User: The target is glutaredoxin 21 from Pentapetalae: MDIVRRLVADRPVVIFSRSTCCMSHSIKTLISSFGANPTVYELDQIPNGKQIERALVQQLGCQPSVPTVFIGQEFVGGDKQVMSLQVRNELGSLLRKAGAIWI

The starting design is a 94-residue minibinder: SNMLKKIMALLDKPNATAKDYIALLDEFAKQTSDKYVKKVFKLLKKMLRNMRKSRKYAKKIEKQLEKVKSADADAALMMLFSVMAFVLRELRNQ

The two are predicted to dock like this:
């Protein structure tokens, strides 16, 4: 199991980001407003951040957006993809399916 | 920019109100010349005044954001996330 799969395996919501990304804070806040507790990895602040970024590039086949969001171990995307889920009324149900929330 | 910092400050403010967000939106509207960003901010104020229709307004805002060509697009999207988060928390507390 590669490093990305290990990091998302036990955590219903994972956000890969950088400490300089203001958008990640807003996304974390939106997801938290449903009652979820997202796990945020600021790749510029952790020792293996470059290793994780390389694994994300390999898994996704391109340079990942900042932030990069996983829900229920599945790749969702960045800010535009999360907002699209919200406007389609799908973000809450996806969070519930992932075990991140119960209502 | 100072806009992003002010949005962050509101997200972290205990007991922030809809009036706080509306005041910040009015401030930003004066600073931008992008007509689509102004439309986004107007729709965000409508969302704050009618929270039960928040997804309807967010859908309209998303369409207007697609038309924004200026550097303000990211700030407008960040404001959308911030207002949505606030609205959802207000509705949950009722």
């Amino acid at each position: 199991m590669d490093i990305v799969r290990r990091l998302v395996a036990d955590r219903p919501v994972v956000i890969f980001s950088r400490s300089t990304c203001c958008m990640s804070h807003s996304i974390k806040t939106l997801i938290s407003s449903f009652g979820a507790n997202p796990t945020v990895y600021e790749l510029d602040q952790i020792p293996n951040g470059k290793q994780i970024e390389r694994a994300l590039v390999q898994q996704l086949g391109c340079q990942p957006s900042v932030p990069t969001v996983f829900i229920g171990q599945e790749f969702v995307g960045g800010d535009k993809q999360v907002m699209s889920l919200q406007v389609r009324n799908e973000l809450g149900s996806l969070l519930r399916k992932a075990g991140a929330i119960w209502i | 920019s100072n806009m992003l910092k002010k949005i962050m400050a509101l997200l972290d403010k205990p007991n922030a109100t809809a009036k706080d967000y509306i005041a910040l939106l009015d401030e930003f509207a004066k600073q931008t010349s992008d007509k689509y960003v102004k439309k986004v901010f107007k729709l965000l104020k409508k969302m704050l005044r009618n929270m039960r229709k928040s997804r309807k307004y967010a859908k309209k805002i998303e369409k207007q954001l697609e038309k924004v060509k200026s550097a303000d697009a990211d700030a407008a999207l960040m404001m959308l996330f911030s207002v949505m988060a606030f609205v959802l928390r207000e509705l949950r507390n009722q």

Where do the two meet?

Reply: The site is a mostly helical surface of the target, formed by residues from C22 to G35 and from D79 to N89. The binder's helix 5 lies across both stretches, while its helix 1 meets the first and its helix 4 the second. Every structure and outcome here is computed rather than measured. Each mutant is compared with the template, meaning the best design so far.

User: Evaluate the effect of A85N on the binder's affinity for the target.

Reply: Predicted affinity decreases sharply. In helix 5, binder A85 rests against target T29 and L30, whereas asparagine keeps only L30. Binder M84, L88 and R89 also lose their packing, which suggests that a larger, polar side chain at this close approach unseats the neighbouring turns of the helix.

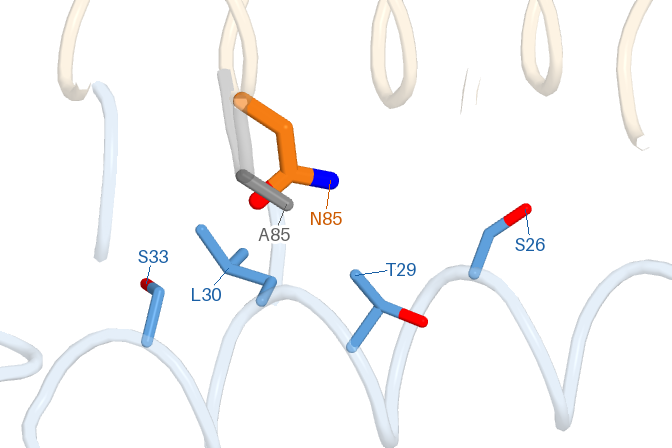
A85N beside target S26, T29, L30 and S33, with the old side chain gray, the new one orange and target residues blue. Dashes in these pictures mark polar contacts in a single prediction; the text goes by what most predictions agree on, which may be fewer bonds.

User: How does binding shift, if at all, with L88T?

Reply: It shifts upward in the prediction, and this mutant becomes the template. Binder L88, in helix 5, touches target F34, while threonine meets both S33 and F34. A compact side chain with a methyl and a hydroxyl may better suit this partly aromatic, partly polar spot.

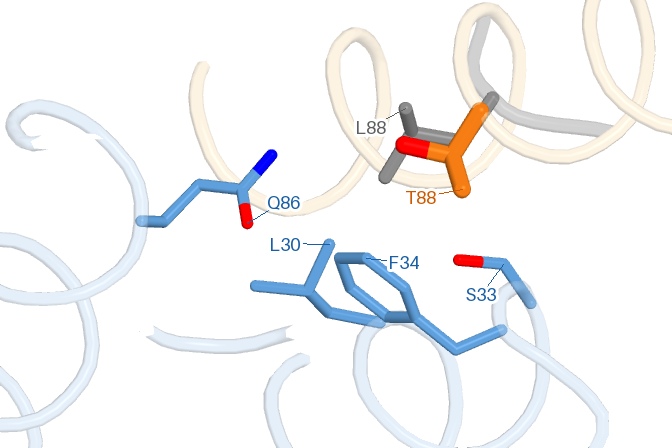
L88T with target L30, S33, F34 and Q86.

User: Does L77M sacrifice binding strength?

Reply: No, predicted strength improves, so L77M joins L88T in the template. Leucine at this helix 5 position lies against target M23 and D79, and methionine retains only M23. Binder L11 also loses touch with target S26. These contacts do not explain the gain.

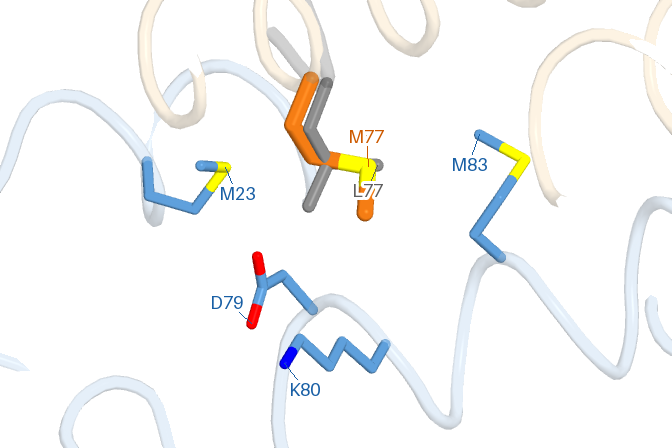
L77M with target M23, D79, K80 and M83.

User: Is complex formation favoured or disfavoured by K59V?

Reply: Neither; modelled formation is about the same, and the template keeps K59. Lysine and valine both reach target V87 from helix 4. The mutant adds contacts from binder E62 to target V87 and from binder M77 to target M83, without a clear benefit. The lysine's charge seems dispensable.

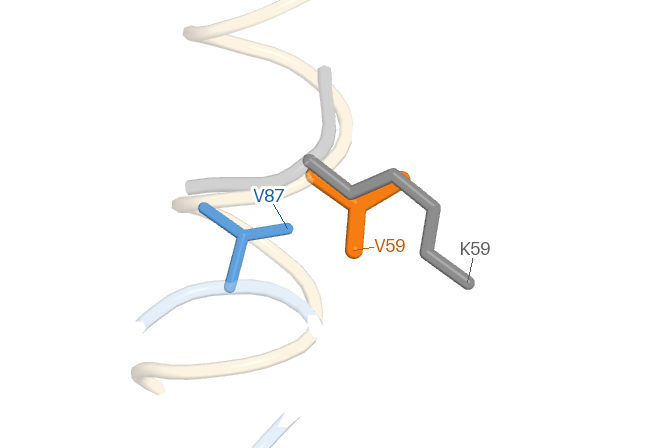
K59V next to target V87.

User: Does R89S weaken binding?

Reply: Yes, it is predicted to. Binder R89 leans on target S33 from helix 5, but serine only grazes it. New contacts from binder L11 to target S26 and binder E62 to target V87 do not compensate. Serine is probably too short to cover this part of the site.

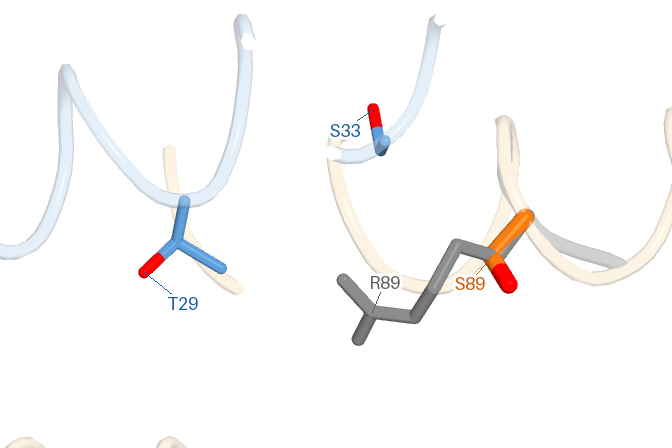
R89S near target T29 and S33.

User: Evaluate the effect of M84R on affinity.

Reply: Computed affinity decreases greatly. Binder M84, in helix 5, sits against target M83 and Q86, and arginine holds only Q86. Binder F81 also loses target V82, and binder D74 comes near the like-charged target D79, although binder L11 and E62 gain contacts. A charged group is likely a poor substitute for methionine beside the nonpolar target M83.

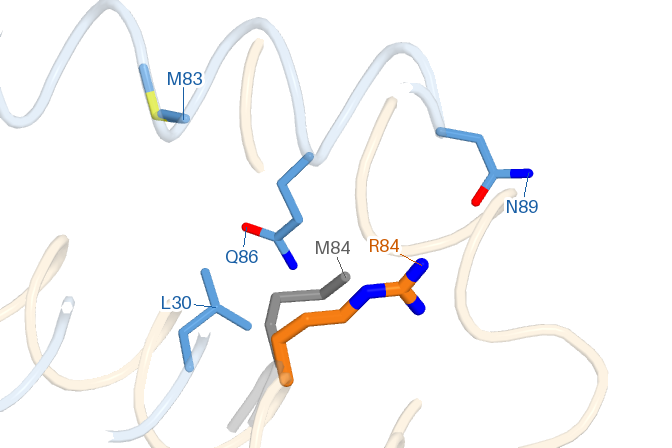
M84R among target L30, M83, Q86 and N89.

User: Which way, if any, does binding shift with T88Y?

Reply: It shifts far downward in the prediction, so T88 stays. Tyrosine touches target S33 and F34 just as threonine does, but binder R92 loses its contact with F34. Further along, binder M77 picks up target K80 and M83. The bulky ring may crowd this end of helix 5 and alter how it sits.

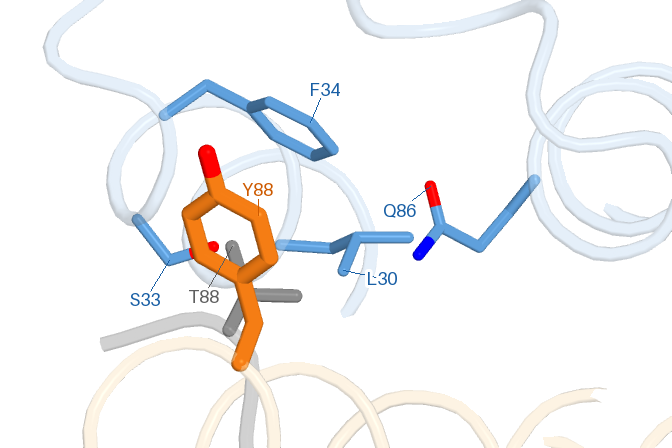
T88Y with target L30, S33, F34 and Q86.

User: Does E62S cost any binding strength?

Reply: No, predicted strength is preserved, though with no gain the template keeps E62. In the template, this helix 4 glutamate only brushes target M83, S84 and V87, and serine is similarly distant from M83 and V87. There seems to be little interaction to lose.

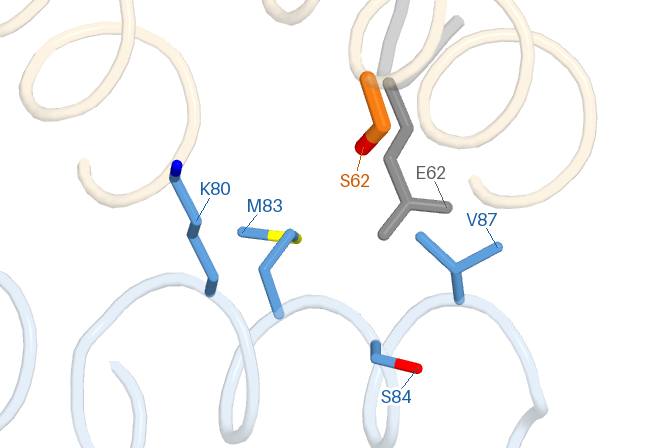
E62S near target K80, M83, S84 and V87.

User: Is complex formation favoured or disfavoured by L11Y?

Reply: Disfavoured, according to the prediction. From helix 1, binder L11 contacts target H25 and T29. Tyrosine keeps both and adds packing and a hydrogen bond with target S26, while binder E62 and M77 also gain contacts. However, binder D12 loses its hydrogen bond to target H25, and binder D74 approaches the negative target D79. Accommodating the ring may cost more than the new bond returns.

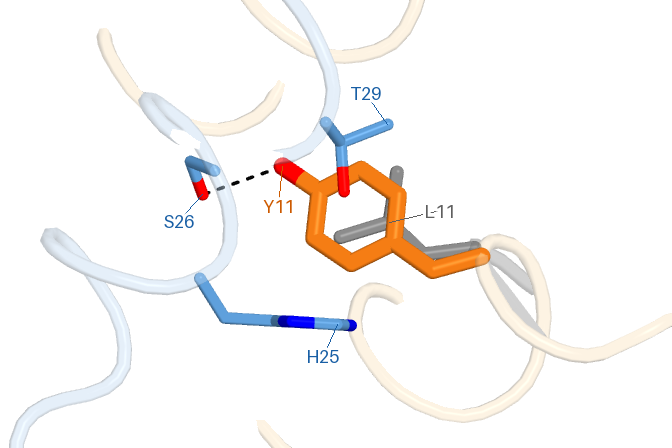
L11Y beside target H25, S26 and T29.

User: Does F81Y weaken binding?

Reply: Yes, modelled binding is much weaker. Binder F81, in helix 5, nestles among target M23, S26, I27, L30, D79, V82 and M83. Tyrosine gains a hydrogen bond to D79 but gives up L30 and V82. Its hydroxyl probably keeps the ring from settling into this largely hydrophobic pocket.

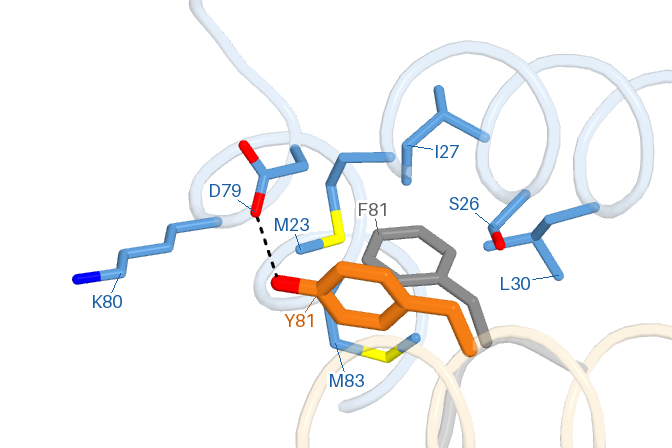
F81Y among target M23, S26, I27, L30, D79, K80 and M83.

User: Evaluate what R89L does to affinity.

Reply: There is no discernible effect on predicted affinity, and R89 remains in the template. Leucine rests on target S33 as arginine does. Set beside the loss with serine, this suggests that the position needs enough side chain to reach the target, with or without a charge.

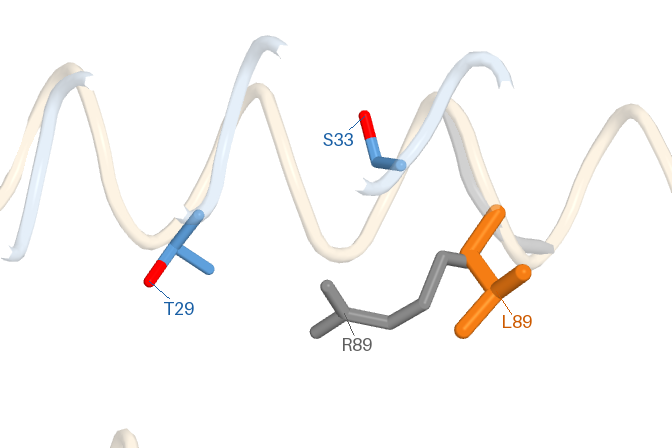
R89L near target T29 and S33.

User: Does binding shift at all with M51P?

Reply: It doesn't shift appreciably in the model, and the mutation is not carried forward. Binder position 51 lies in a loop, where neither residue makes a lasting contact with the target. Proline restricts the backbone, but this loop apparently tolerates it.

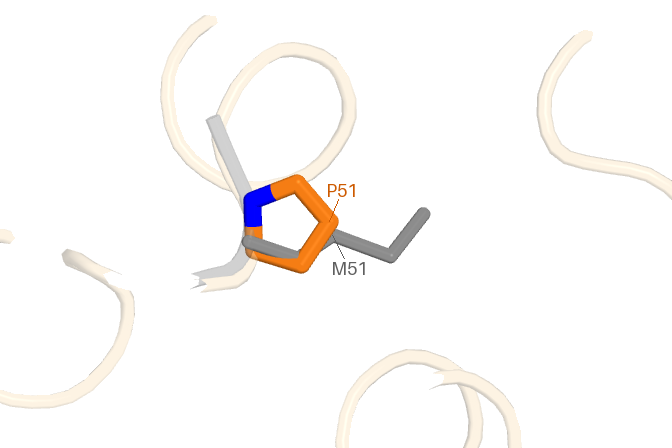
M51P, with no target residue close enough to be drawn.

User: Does M78F sacrifice binding strength?

Reply: Yes, a great deal of predicted strength is lost. Binder M78, in helix 5, fits against target C22 and M23. Phenylalanine keeps these and reaches target S26, yet binder L11 parts from target H25 and binder R89 from target S33. The rigid ring may wedge the surfaces apart where methionine can bend to fit.

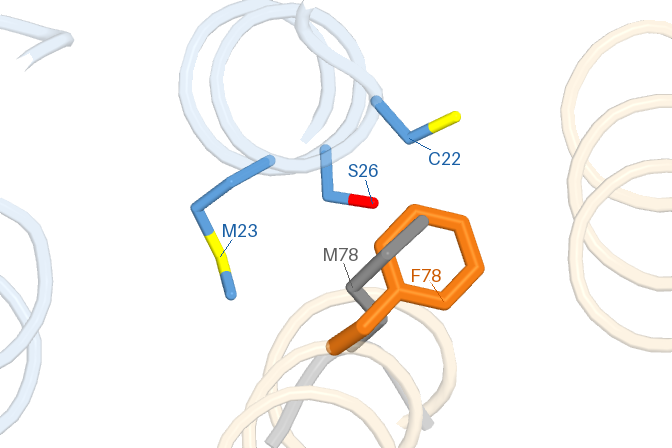
M78F beside target C22, M23 and S26.

User: Does M78S favour or disfavour complex formation?

Reply: It disfavours it in the prediction, though less severely than phenylalanine. Serine loses the methionine's packing against target C22 and M23 and makes only glancing contact with M23 and S26. It probably leaves this sulfur-containing patch poorly covered.

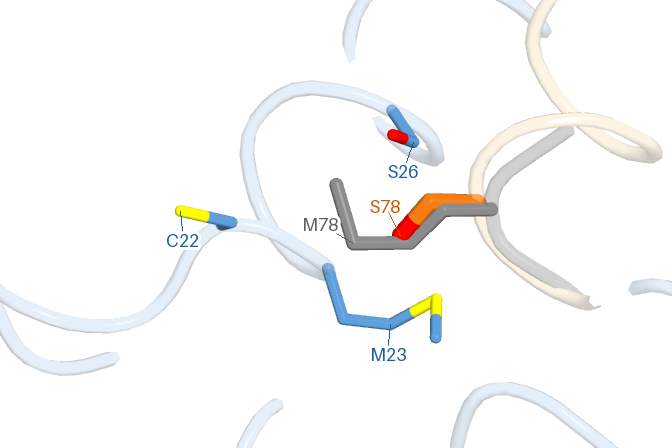
M78S beside target C22, M23 and S26.

User: Does R92M weaken binding?

Reply: No, computed binding looks unaffected, and the template is unchanged. Near the end of helix 5, arginine and methionine both lie against target F34. Arginine's hydrocarbon stem may supply much the same nonpolar surface as methionine.

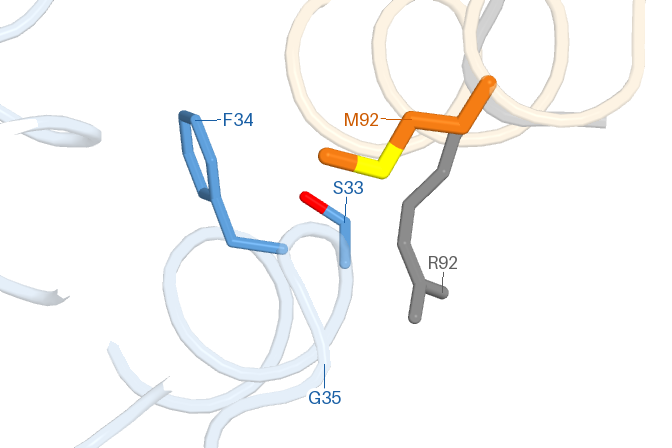
R92M near target S33, F34 and G35.

User: Evaluate the effect of M78E on affinity.

Reply: Predicted affinity decreases steeply. Glutamate keeps the contacts with target C22 and M23 and adds hydrogen bonds to the M23 backbone and to target S26, while binder R89 loses target S33. Those bonds probably fail to repay the cost of drawing a charged group out of water onto a mostly nonpolar patch.

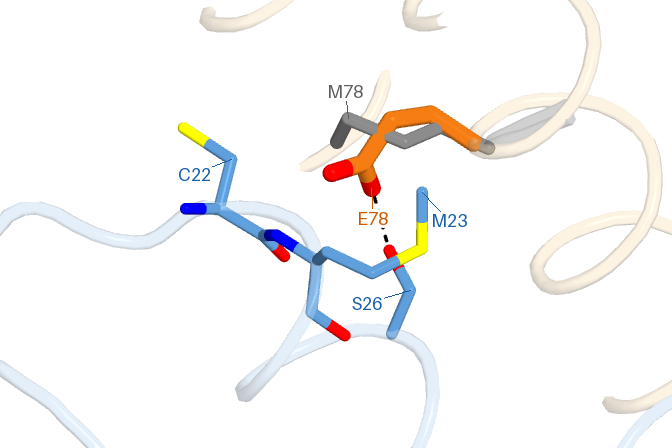
M78E beside target C22, M23 and S26.

User: How does binding shift, if at all, with L11E?

Reply: It shifts upward in the prediction, and L11E enters the template. Where leucine simply touches target H25 and T29, glutamate lies against H25, S26 and T29 and hydrogen bonds to the first two. Binder D74 also gains target M23, and binder M78 gains target S26. This polar patch seems to suit a flexible hydrogen bond acceptor, which, unlike tyrosine, preserves the bond from binder D12 to target H25.

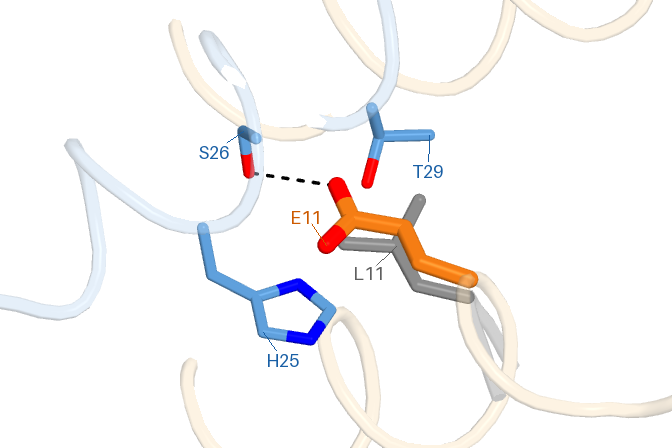
L11E beside target H25, S26 and T29.

User: Does F81W sacrifice binding strength?

Reply: Yes, modelled strength falls heavily, so F81 stays. Tryptophan touches the same pocket residues as phenylalanine, but binder D74 loses target M23 and binder M78 loses target S26. The larger ring may prop up the neighbouring part of helix 5, although the contacts only partly explain so large a drop.

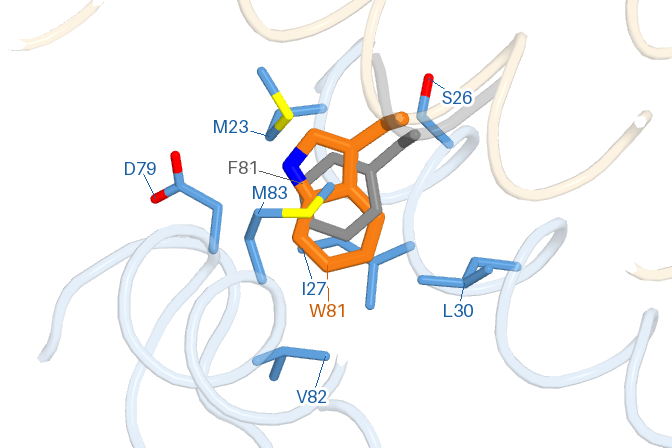
F81W among target M23, S26, I27, L30, D79, V82 and M83.

User: Which design comes out best overall?

Reply: The L11E/L77M/T88-containing template, which is L11E/L77M/L88T relative to the start. It is predicted to bind far better than the starting design, and its interface is modelled with confidence.

Its sequence is: SNMLKKIMALEDKPNATAKDYIALLDEFAKQTSDKYVKKVFKLLKKMLRNMRKSRKYAKKIEKQLEKVKSADADAAMMMLFSVMAFVTRELRNQ

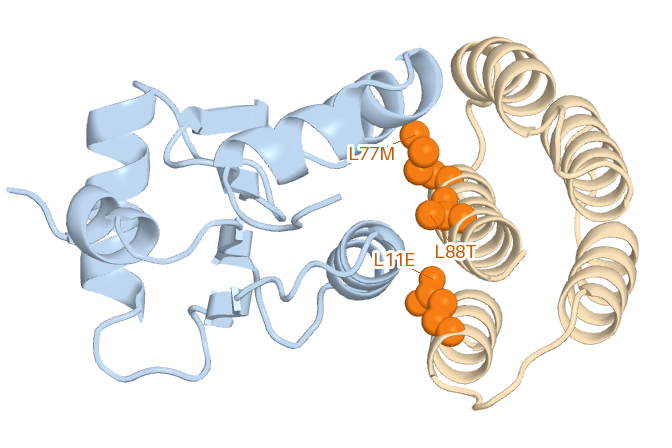
The whole final complex, with the target pale blue, the binder pale orange and the side chains of L11E/L77M/L88T as orange spheres.

User: What does this target want from a binder?

Reply: The predictions favour a closely fitted, mostly nonpolar face on helix 5. At its centre, binder F81 fills the pocket lined by target M23, I27, L30, V82 and M83. Around it, they favour flexible methionines at binder positions 77, 78 and 84, a small alanine at 85 and a compact threonine at 88. Binder position 89 appears to need enough length to reach target S33, which arginine and leucine both provide. On helix 1, the preference is for polar partners, with binder E11 and D12 hydrogen bonding to target H25, and E11 also to target S26. Binder positions 51, 59, 62 and 92 each tolerate the one substitution tried.

The predictions argue against bulky rings at binder positions 11, 78 and 88, tyrosine or tryptophan at 81, and shortening 78 or 89 to serine. They also disfavour glutamate at 78, arginine at 84 and asparagine at 85. Extra hydrogen bonds seem to help only where the target surface is polar and the surrounding packing survives.